# Substitutions in a minibinder against thioredoxin

The target is thioredoxin from Paracandidimonas soli.

Target sequence: MPFFDATERTDRLSLHLTQHPGSPIVACYCAAWCNTCAGYRKDFERLSQDWPDHAFVWIDIEERPELLGDEDIENFPTLLLQNADKTLFFGILQPHIQHLQGLLQRGEALAPVSSAPRLRDWLSEA

Starting binder sequence: QVSIEELDEIFYDLFMENGLTEEDYEEFVRRIRRLVGGHTEFEEKSVEYFVERARRFIRRLKEARQ

The two are predicted to dock like this:
């Protein structure tokens, strides 16, 4: 169950990635006032149990705006999929967990993305 | 709590202080309305986020026009 809520602290997540440097990151950017996000979070946490090699990260953009960097969120939920070397997805998904599940099944077959938050870099420097 | 109307006032002042147009302000407000999906009351940390987002939008407009 590698689910991490980045709201209060990121040190446990950073330690996990240090201990498991090959683990892909699956991050969901949301906000506390987003009603869609509350239901999606439950599905996101449940999905993490099916992907034990991935670090699932919940990010509240108001509490942790530095984890988004200079990127702007145009709608929720917004997903970031990063392996150790590159970003495989950064974009809005419909709030149905099947879409994320399908994205994860494609994995490294996805075309890399060049403009995305540098979340893994931030976590390795923190 | 801060209302969406109070946020709009903050945004307006910020845009006018930076020499931007009412049309620029209106486009930004439309983007914020899409993001918040009808939600109208916000905590102080939300205000901090929205102000920083407005500053980024303003910066990028100024850079594009230079």
């Amino acid at each position: 169950m590698p689910f991490f809520d980045a709201t209060e602290r990121t040190d446990r997540l950073s330690l996990h990635l240090t201990q498991h440097p090959g683990s892909p990151i699956v991050a969901c950017y949301c906000a506390a006032w987003c009603n869609t996000c509350a239901g999606y979070r439950k599905d996101f946490e449940r999905l993490s149990q099916d992907w034990p090699d991935h670090a699932f990260v919940w990010i509240d953009i108001e509490e942790r705006p530095e984890l988004l960097g200079d990127e702007d969120i145009e709608n929720f939920p917004t997903l970031l999929l990063q392996n150790a070397d590159k970003t495989l997805f950064f974009g809005i998904l419909q709030p149905h967990i099947q879409h994320l599940q399908g994205l994860l099944q494609r994995g490294e077959a996805l075309a890399p993305v060049s403009s995305a938050p540098r979340l893994r870099d931030w976590l390795s420097e923190a | 709590q801060v209302s969406i109307e109070e946020l709009d006032e903050i945004f307006y002042d910020l845009f006018m202080e930076n020499g931007l147009t009412e049309e620029d302000y209106e486009e930004f407000v439309r983007r914020i309305r899409r993001l918040v999906g009808g939600h109208t009351e916000f905590e102080e940390k939300s205000v901090e986020y929205f102000v920083e987002r407005a500053r980024r939008f303003i910066r990028r407009l100024k850079e594009a026009r230079q």

All structures and changes in binding described here were predicted by computation, and none was checked by measurement.

## H39→V

The first candidate, H39→V, was expected to be a much weaker binder than the starting design, which remained the template. Binder H39, in the loop between helices 2 and 3, had rested against the target's W33. With valine there, the binder could not be placed reliably on the target. A short, branched side chain may be a poor replacement for the flat histidine ring beside a tryptophan, or may suit the shape of the loop less well.

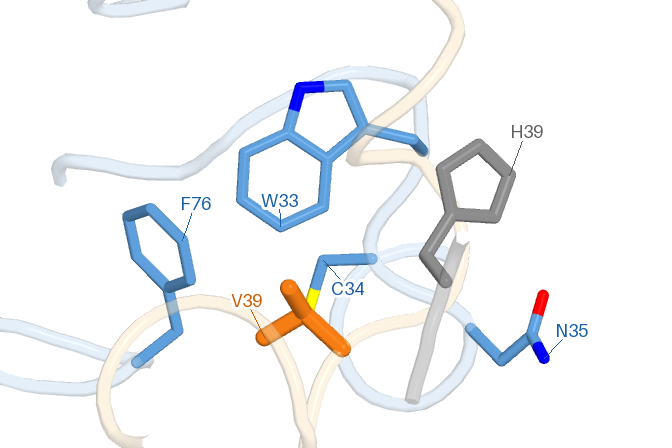
H39→V laid onto the earlier pose near target W33, C34, N35 and F76, with the old side chain gray, the new one orange and target residues blue. The close-ups each come from a single predicted structure, whose polar contacts are dashed; only those that persist from model to model count as bonds in the text.

## L35→F + F42→V + R56→K

Together, L35→F + F42→V + R56→K made for a far weaker expected binder, and the template was unchanged. In the binder, L35 on helix 2 had lain against the target stretch from I73 to F76, and loop residue F42 against target W33. Binder R56, on helix 3, had leaned on target D70 and formed a salt bridge with D72.

The candidate had no dependable binding geometry. Phenylalanine might have crowded the leucine's site, valine removed an aromatic surface, and lysine kept the charge but offered fewer hydrogen bonds than arginine. Their separate effects could not be told apart.

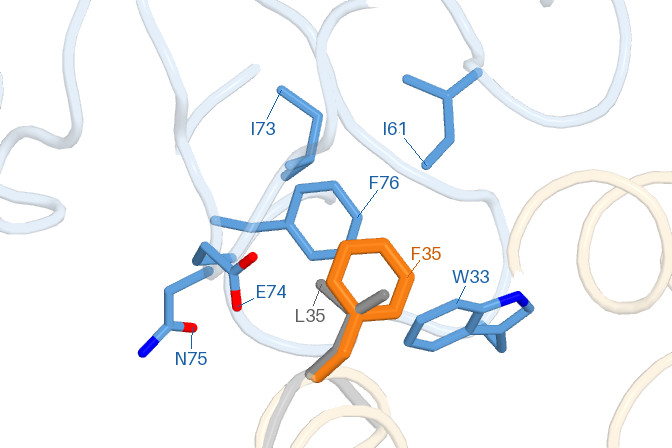
L35→F laid onto the earlier pose, with target W33, I61 and I73 through F76.

## E48→R

With E48→R, the candidate was expected to be a stronger binder, and it became the template. Neither side chain at this helix 3 position made a lasting contact with the target, and binder F42 and F50 both lost their packing against target W33, so the contacts did not explain the gain. One possibility is that exchanging a negative charge for a positive one suited a target surface rich in aspartate and glutamate, even at a distance.

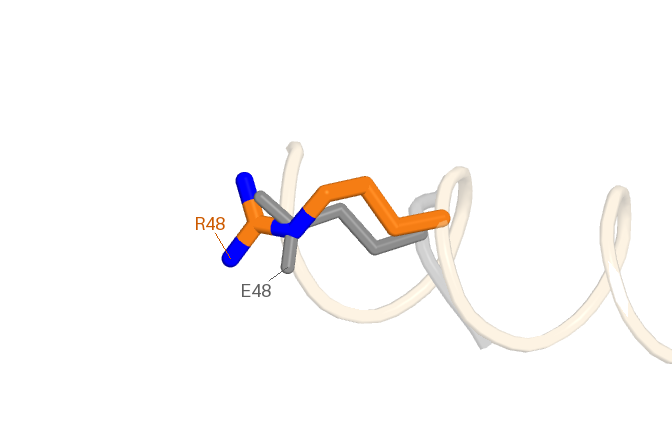
E48→R, with no target residue near enough to be drawn.

## Q1→N

Q1→N left the expected binding strength about the same and was not carried forward. The binder's first residue, in the loop at the start of the chain, had no persistent contact with the target as either glutamine or asparagine. Shortening an amide side chain outside the interface presumably changed little that mattered.

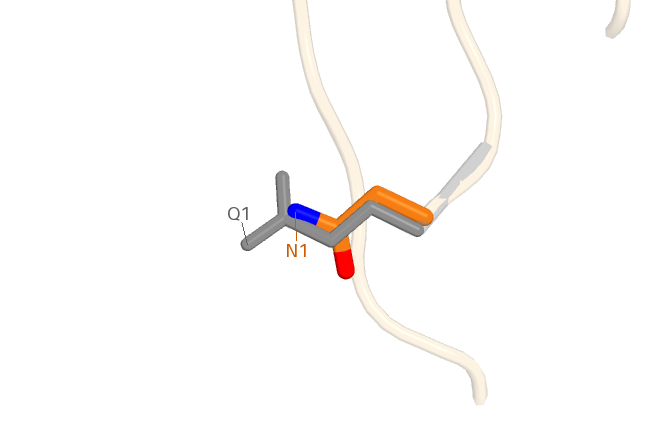
Q1→N, with no target residue within drawing range.

## Y49→K

A much weaker binder was expected from Y49→K, so tyrosine stayed. From helix 3, binder Y49 had covered target I61 and E62, and with lysine the model found no convincing arrangement of the complex. A positive charge might seem a good partner for E62, but a thin, flexible chain probably could not replace the broad ring lying over these residues.

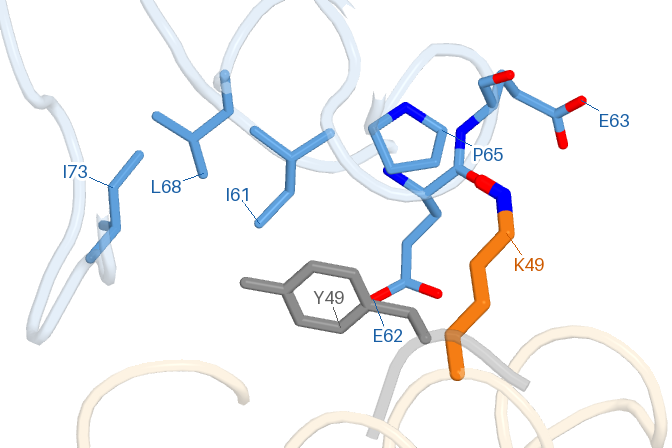
Y49→K among target I61, E62, E63, P65, L68 and I73.

## R56→E

The R56→E candidate was expected to be a far weaker binder and was set aside. Arginine at this helix 3 position had lain against target D70 and paired with D72, whereas glutamate held on to neither. Repulsion from the acidic target loop was the likely cause.

The disturbance also spread. Binder R53 gained a salt bridge with target D72, but lost its packing against that residue and its hydrogen bond to the I73 backbone. Binder R31 lost its salt bridge with target E74.

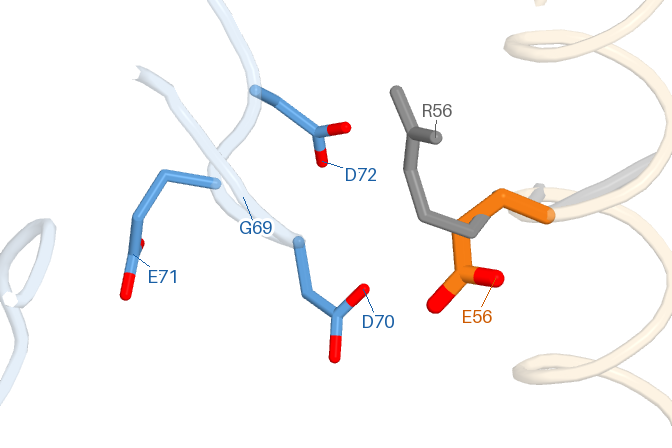
R56→E beside target G69, D70, E71 and D72.

## I32→V + E43→D + R60→K

The combination I32→V + E43→D + R60→K was expected to be a stronger binder, and all three substitutions entered the template. Binder position 32, on helix 2, made no regular target contact before or after. In the binder's loop, E43 had also been free of the target, while D43 sat near target E62, an ordinarily unfavorable meeting of negative charges. On helix 3, K60 preserved the arginine's hydrogen bond to the target D70 backbone and its salt bridge with D72.

Elsewhere, binder F50 returned to target W33, and binder R59 formed a salt bridge with target D70. These additions may have accounted for the gain, but no single substitution could be credited.

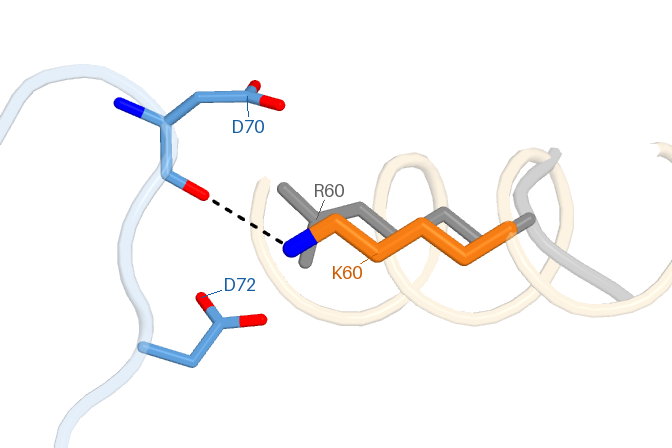
R60→K next to target D70 and D72.

## F50→H

F50→H was expected to be neither a stronger nor a weaker binder, and the template kept phenylalanine. On helix 3, binder F50 had lain against target W33, while the smaller, more polar histidine only grazed target E62.

The charged contacts shifted too. Binder R34 gained a salt bridge with target E74, and binder R53 gained one with D72. Meanwhile, binder R56 and R59 lost their salt bridges with D72 and D70 respectively, and K60 lost its hydrogen bond to the D70 backbone. Gains and losses may have roughly cancelled.

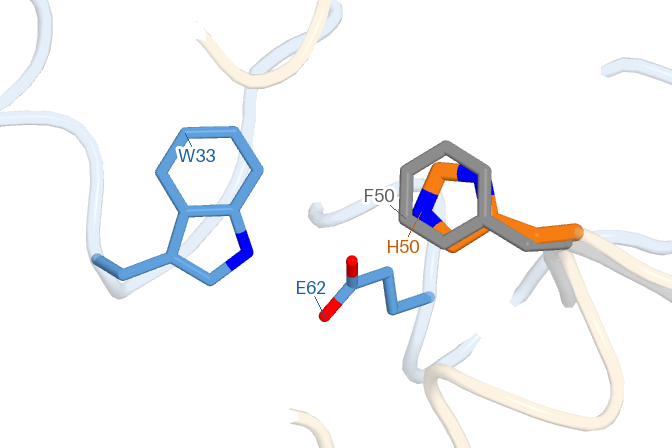
F50→H with target W33 and E62.

## R53→S

R53→S gave a candidate expected to be a stronger binder, and it took over as the template. Binder R53, on helix 3, had pressed against target D72, hydrogen bonded to the I73 backbone and formed a salt bridge with E74. Serine merely brushed D72.

The contacts alone would have suggested a loss. Perhaps the long arginine was costly to hold in place and strip of water, with other basic residues already serving this acidic loop. A side chain that makes contacts does not necessarily contribute a net benefit.

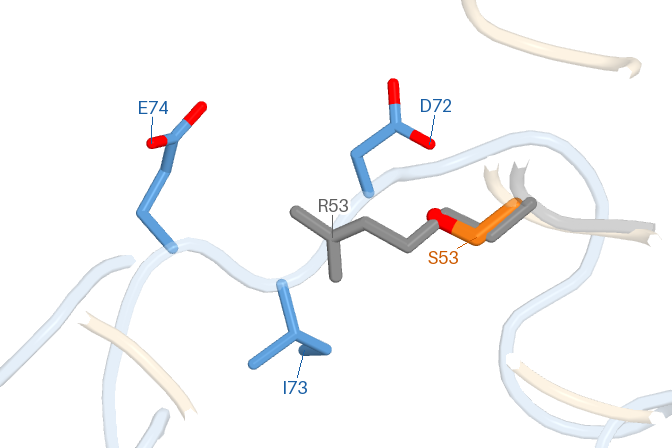
R53→S facing target D72, I73 and E74.

## R31→F + H39→N + S46→D

Expectations for R31→F + H39→N + S46→D were of a much weaker binder, and none of the three was kept. Binder R31, on helix 2, had formed a salt bridge with target E74. Loop residue H39 had met target W33, and S46, on helix 3, had hydrogen bonded to target E62.

No trustworthy pose emerged. Phenylalanine could not supply the salt bridge, asparagine lacked the ring, and aspartate would have faced another negative charge. Each was a plausible liability, though the candidate did not reveal which mattered most.

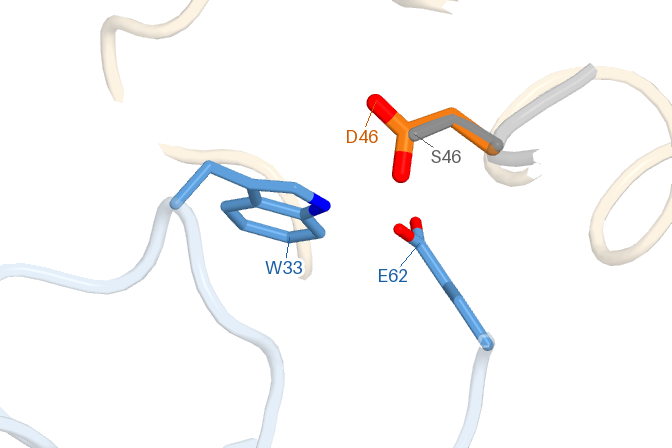
S46→D laid onto the earlier pose, with target W33 and E62.

## F50→R

The F50→R candidate was expected to be a weaker binder and did not replace the template. Arginine on helix 3 gave up the phenylalanine's contact with target W33 and found no stable partner. Binder Y49 gained packing against target P65, but binder L35 lost its contact with target I73.

Since histidine had also left W33 with little net effect, that loss alone was an incomplete explanation. This position may accept a compact ring more readily than a long, charged chain.

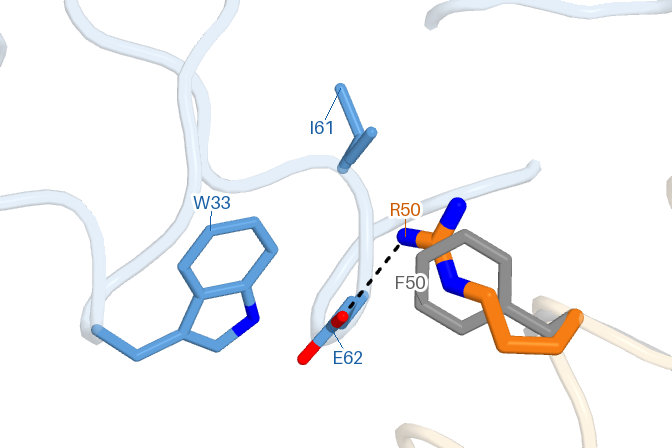
F50→R near target W33, I61 and E62.

## H39→E

With H39→E, a far weaker binder was expected, and histidine was retained. Glutamate in the binder's loop still lay against target W33, but binder F50 lost its contact with that tryptophan. A carboxylate is a poor match for an electron-rich aromatic face, and it added negative charge near an acidic target. Valine, and asparagine in combination, had also fared badly here, suggesting that the histidine ring offered something that simple contact did not.

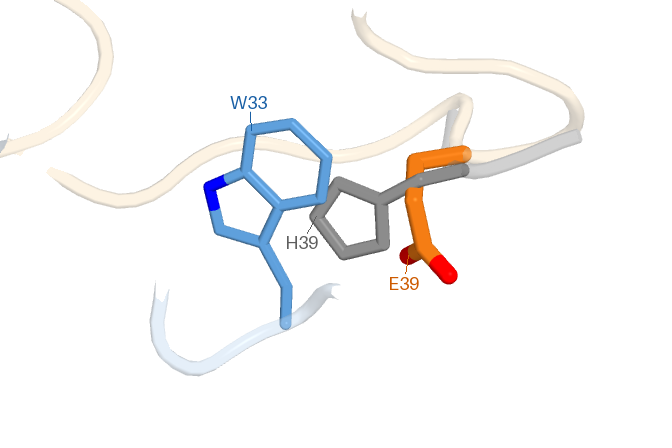
H39→E against target W33.

## V36→L

V36→L was expected to be a stronger binder and was adopted as the template. Both valine and leucine at this helix 2 position touched target W33, so the partner did not change. Leucine's extra reach may have covered the tryptophan more fully, and leucine generally favors a helix more than valine does.

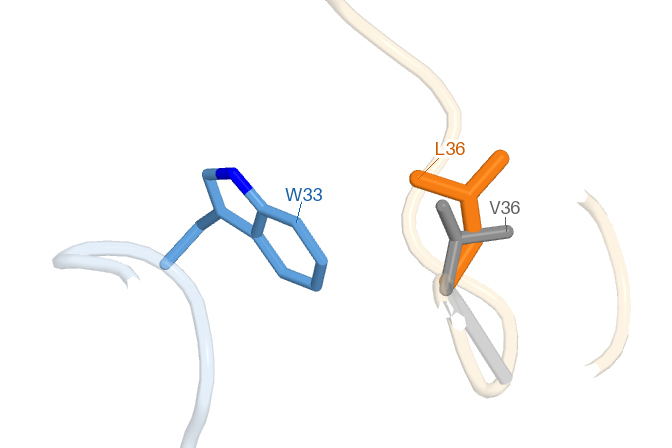
V36→L beside target W33.

## L36→R

A weaker binder was expected when L36→R followed, so leucine remained. Arginine still reached from helix 2 to target W33, and the contact pattern did not distinguish the two. Although arginine can stack on tryptophan, the comparison with valine and leucine suggested that this site preferred a nonpolar side chain of sufficient size to a longer, charged one.

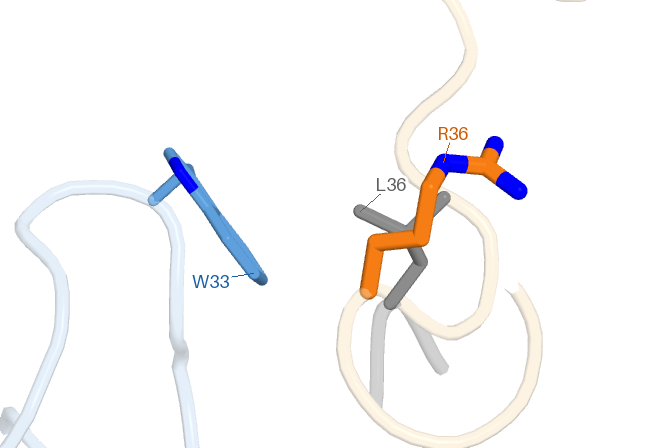
L36→R beside target W33.

## L35→Q

The L35→Q candidate was expected to be a much weaker binder, and the template stood. Binder L35, on helix 2, had nestled against target N75 and F76. With glutamine, the binder's placement became uncertain. Glutamine is similar in size, but its amide probably paid a price for leaving water to sit beside F76. Phenylalanine had also appeared here in a much weaker predicted binder, though with other substitutions, so shape may matter as well as hydrophobicity.

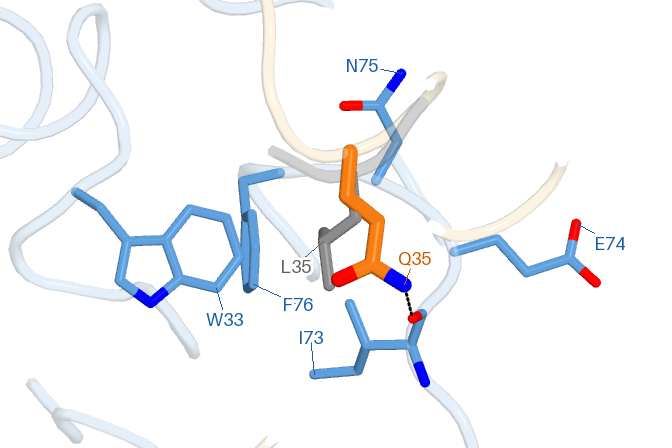
L35→Q with target W33 and I73 through F76.

## Y49→L

For Y49→L, the expectation was a far weaker binder, and the substitution was dropped. Binder Y49 had extended from helix 3 over target I61 and E62, while the leucine candidate yielded no reliable complex. With lysine having fared similarly, neither positive charge nor hydrophobicity alone seemed enough. The site probably needed tyrosine's broad ring, its hydroxyl, or both.

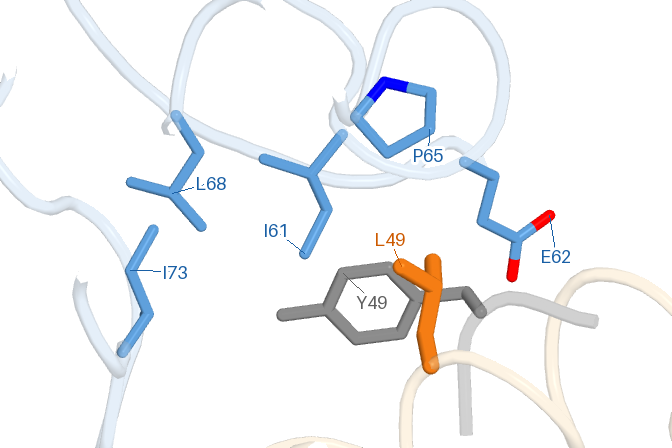
Y49→L among target I61, E62, P65, L68 and I73.

## The final design

The best design overall carried I32→V + V36→L + E43→D + E48→R + R53→S + R60→K. It was expected to be a much stronger binder than the starting design, and its interface was predicted with confidence.

Final binder sequence: QVSIEELDEIFYDLFMENGLTEEDYEEFVRRVRRLLGGHTEFDEKSVRYFVESARRFIRKLKEARQ

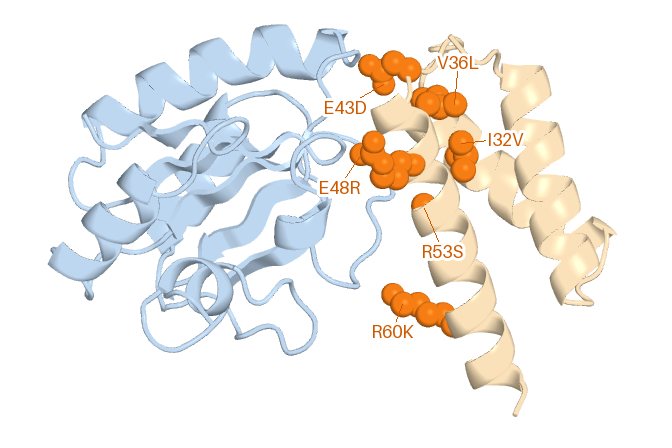
The whole final complex, with the target pale blue, the binder pale orange and side chains that differ from the start as orange spheres.

## What this target wants from a binder

The predictions favored close packing around target W33, supplied by binder L36, H39 and F50. Leucine was preferred at 36 and histidine at 39, while 50 accepted phenylalanine or histidine. They also favored keeping leucine at binder position 35, against target N75 and F76, and tyrosine at 49, over target I61 and E62.

Around this packing, the modelled interface met the target's acidic residues with basic ones. Binder R31 and R34 paired with target E74, K45 with E63, R56 and K60 with D72, and R59 with D70, while binder S46 hydrogen bonded to target E62. Most of these were not tested individually. Positive charge was not welcome everywhere: arginine was favored at binder position 48, outside the interface, but serine was preferred to it at 53.

The predictions argued against glutamate at binder positions 39 and 56, arginine at 36 and 50, and glutamine at 35. They also disfavored giving up a ring for valine at 39, or for lysine or leucine at 49.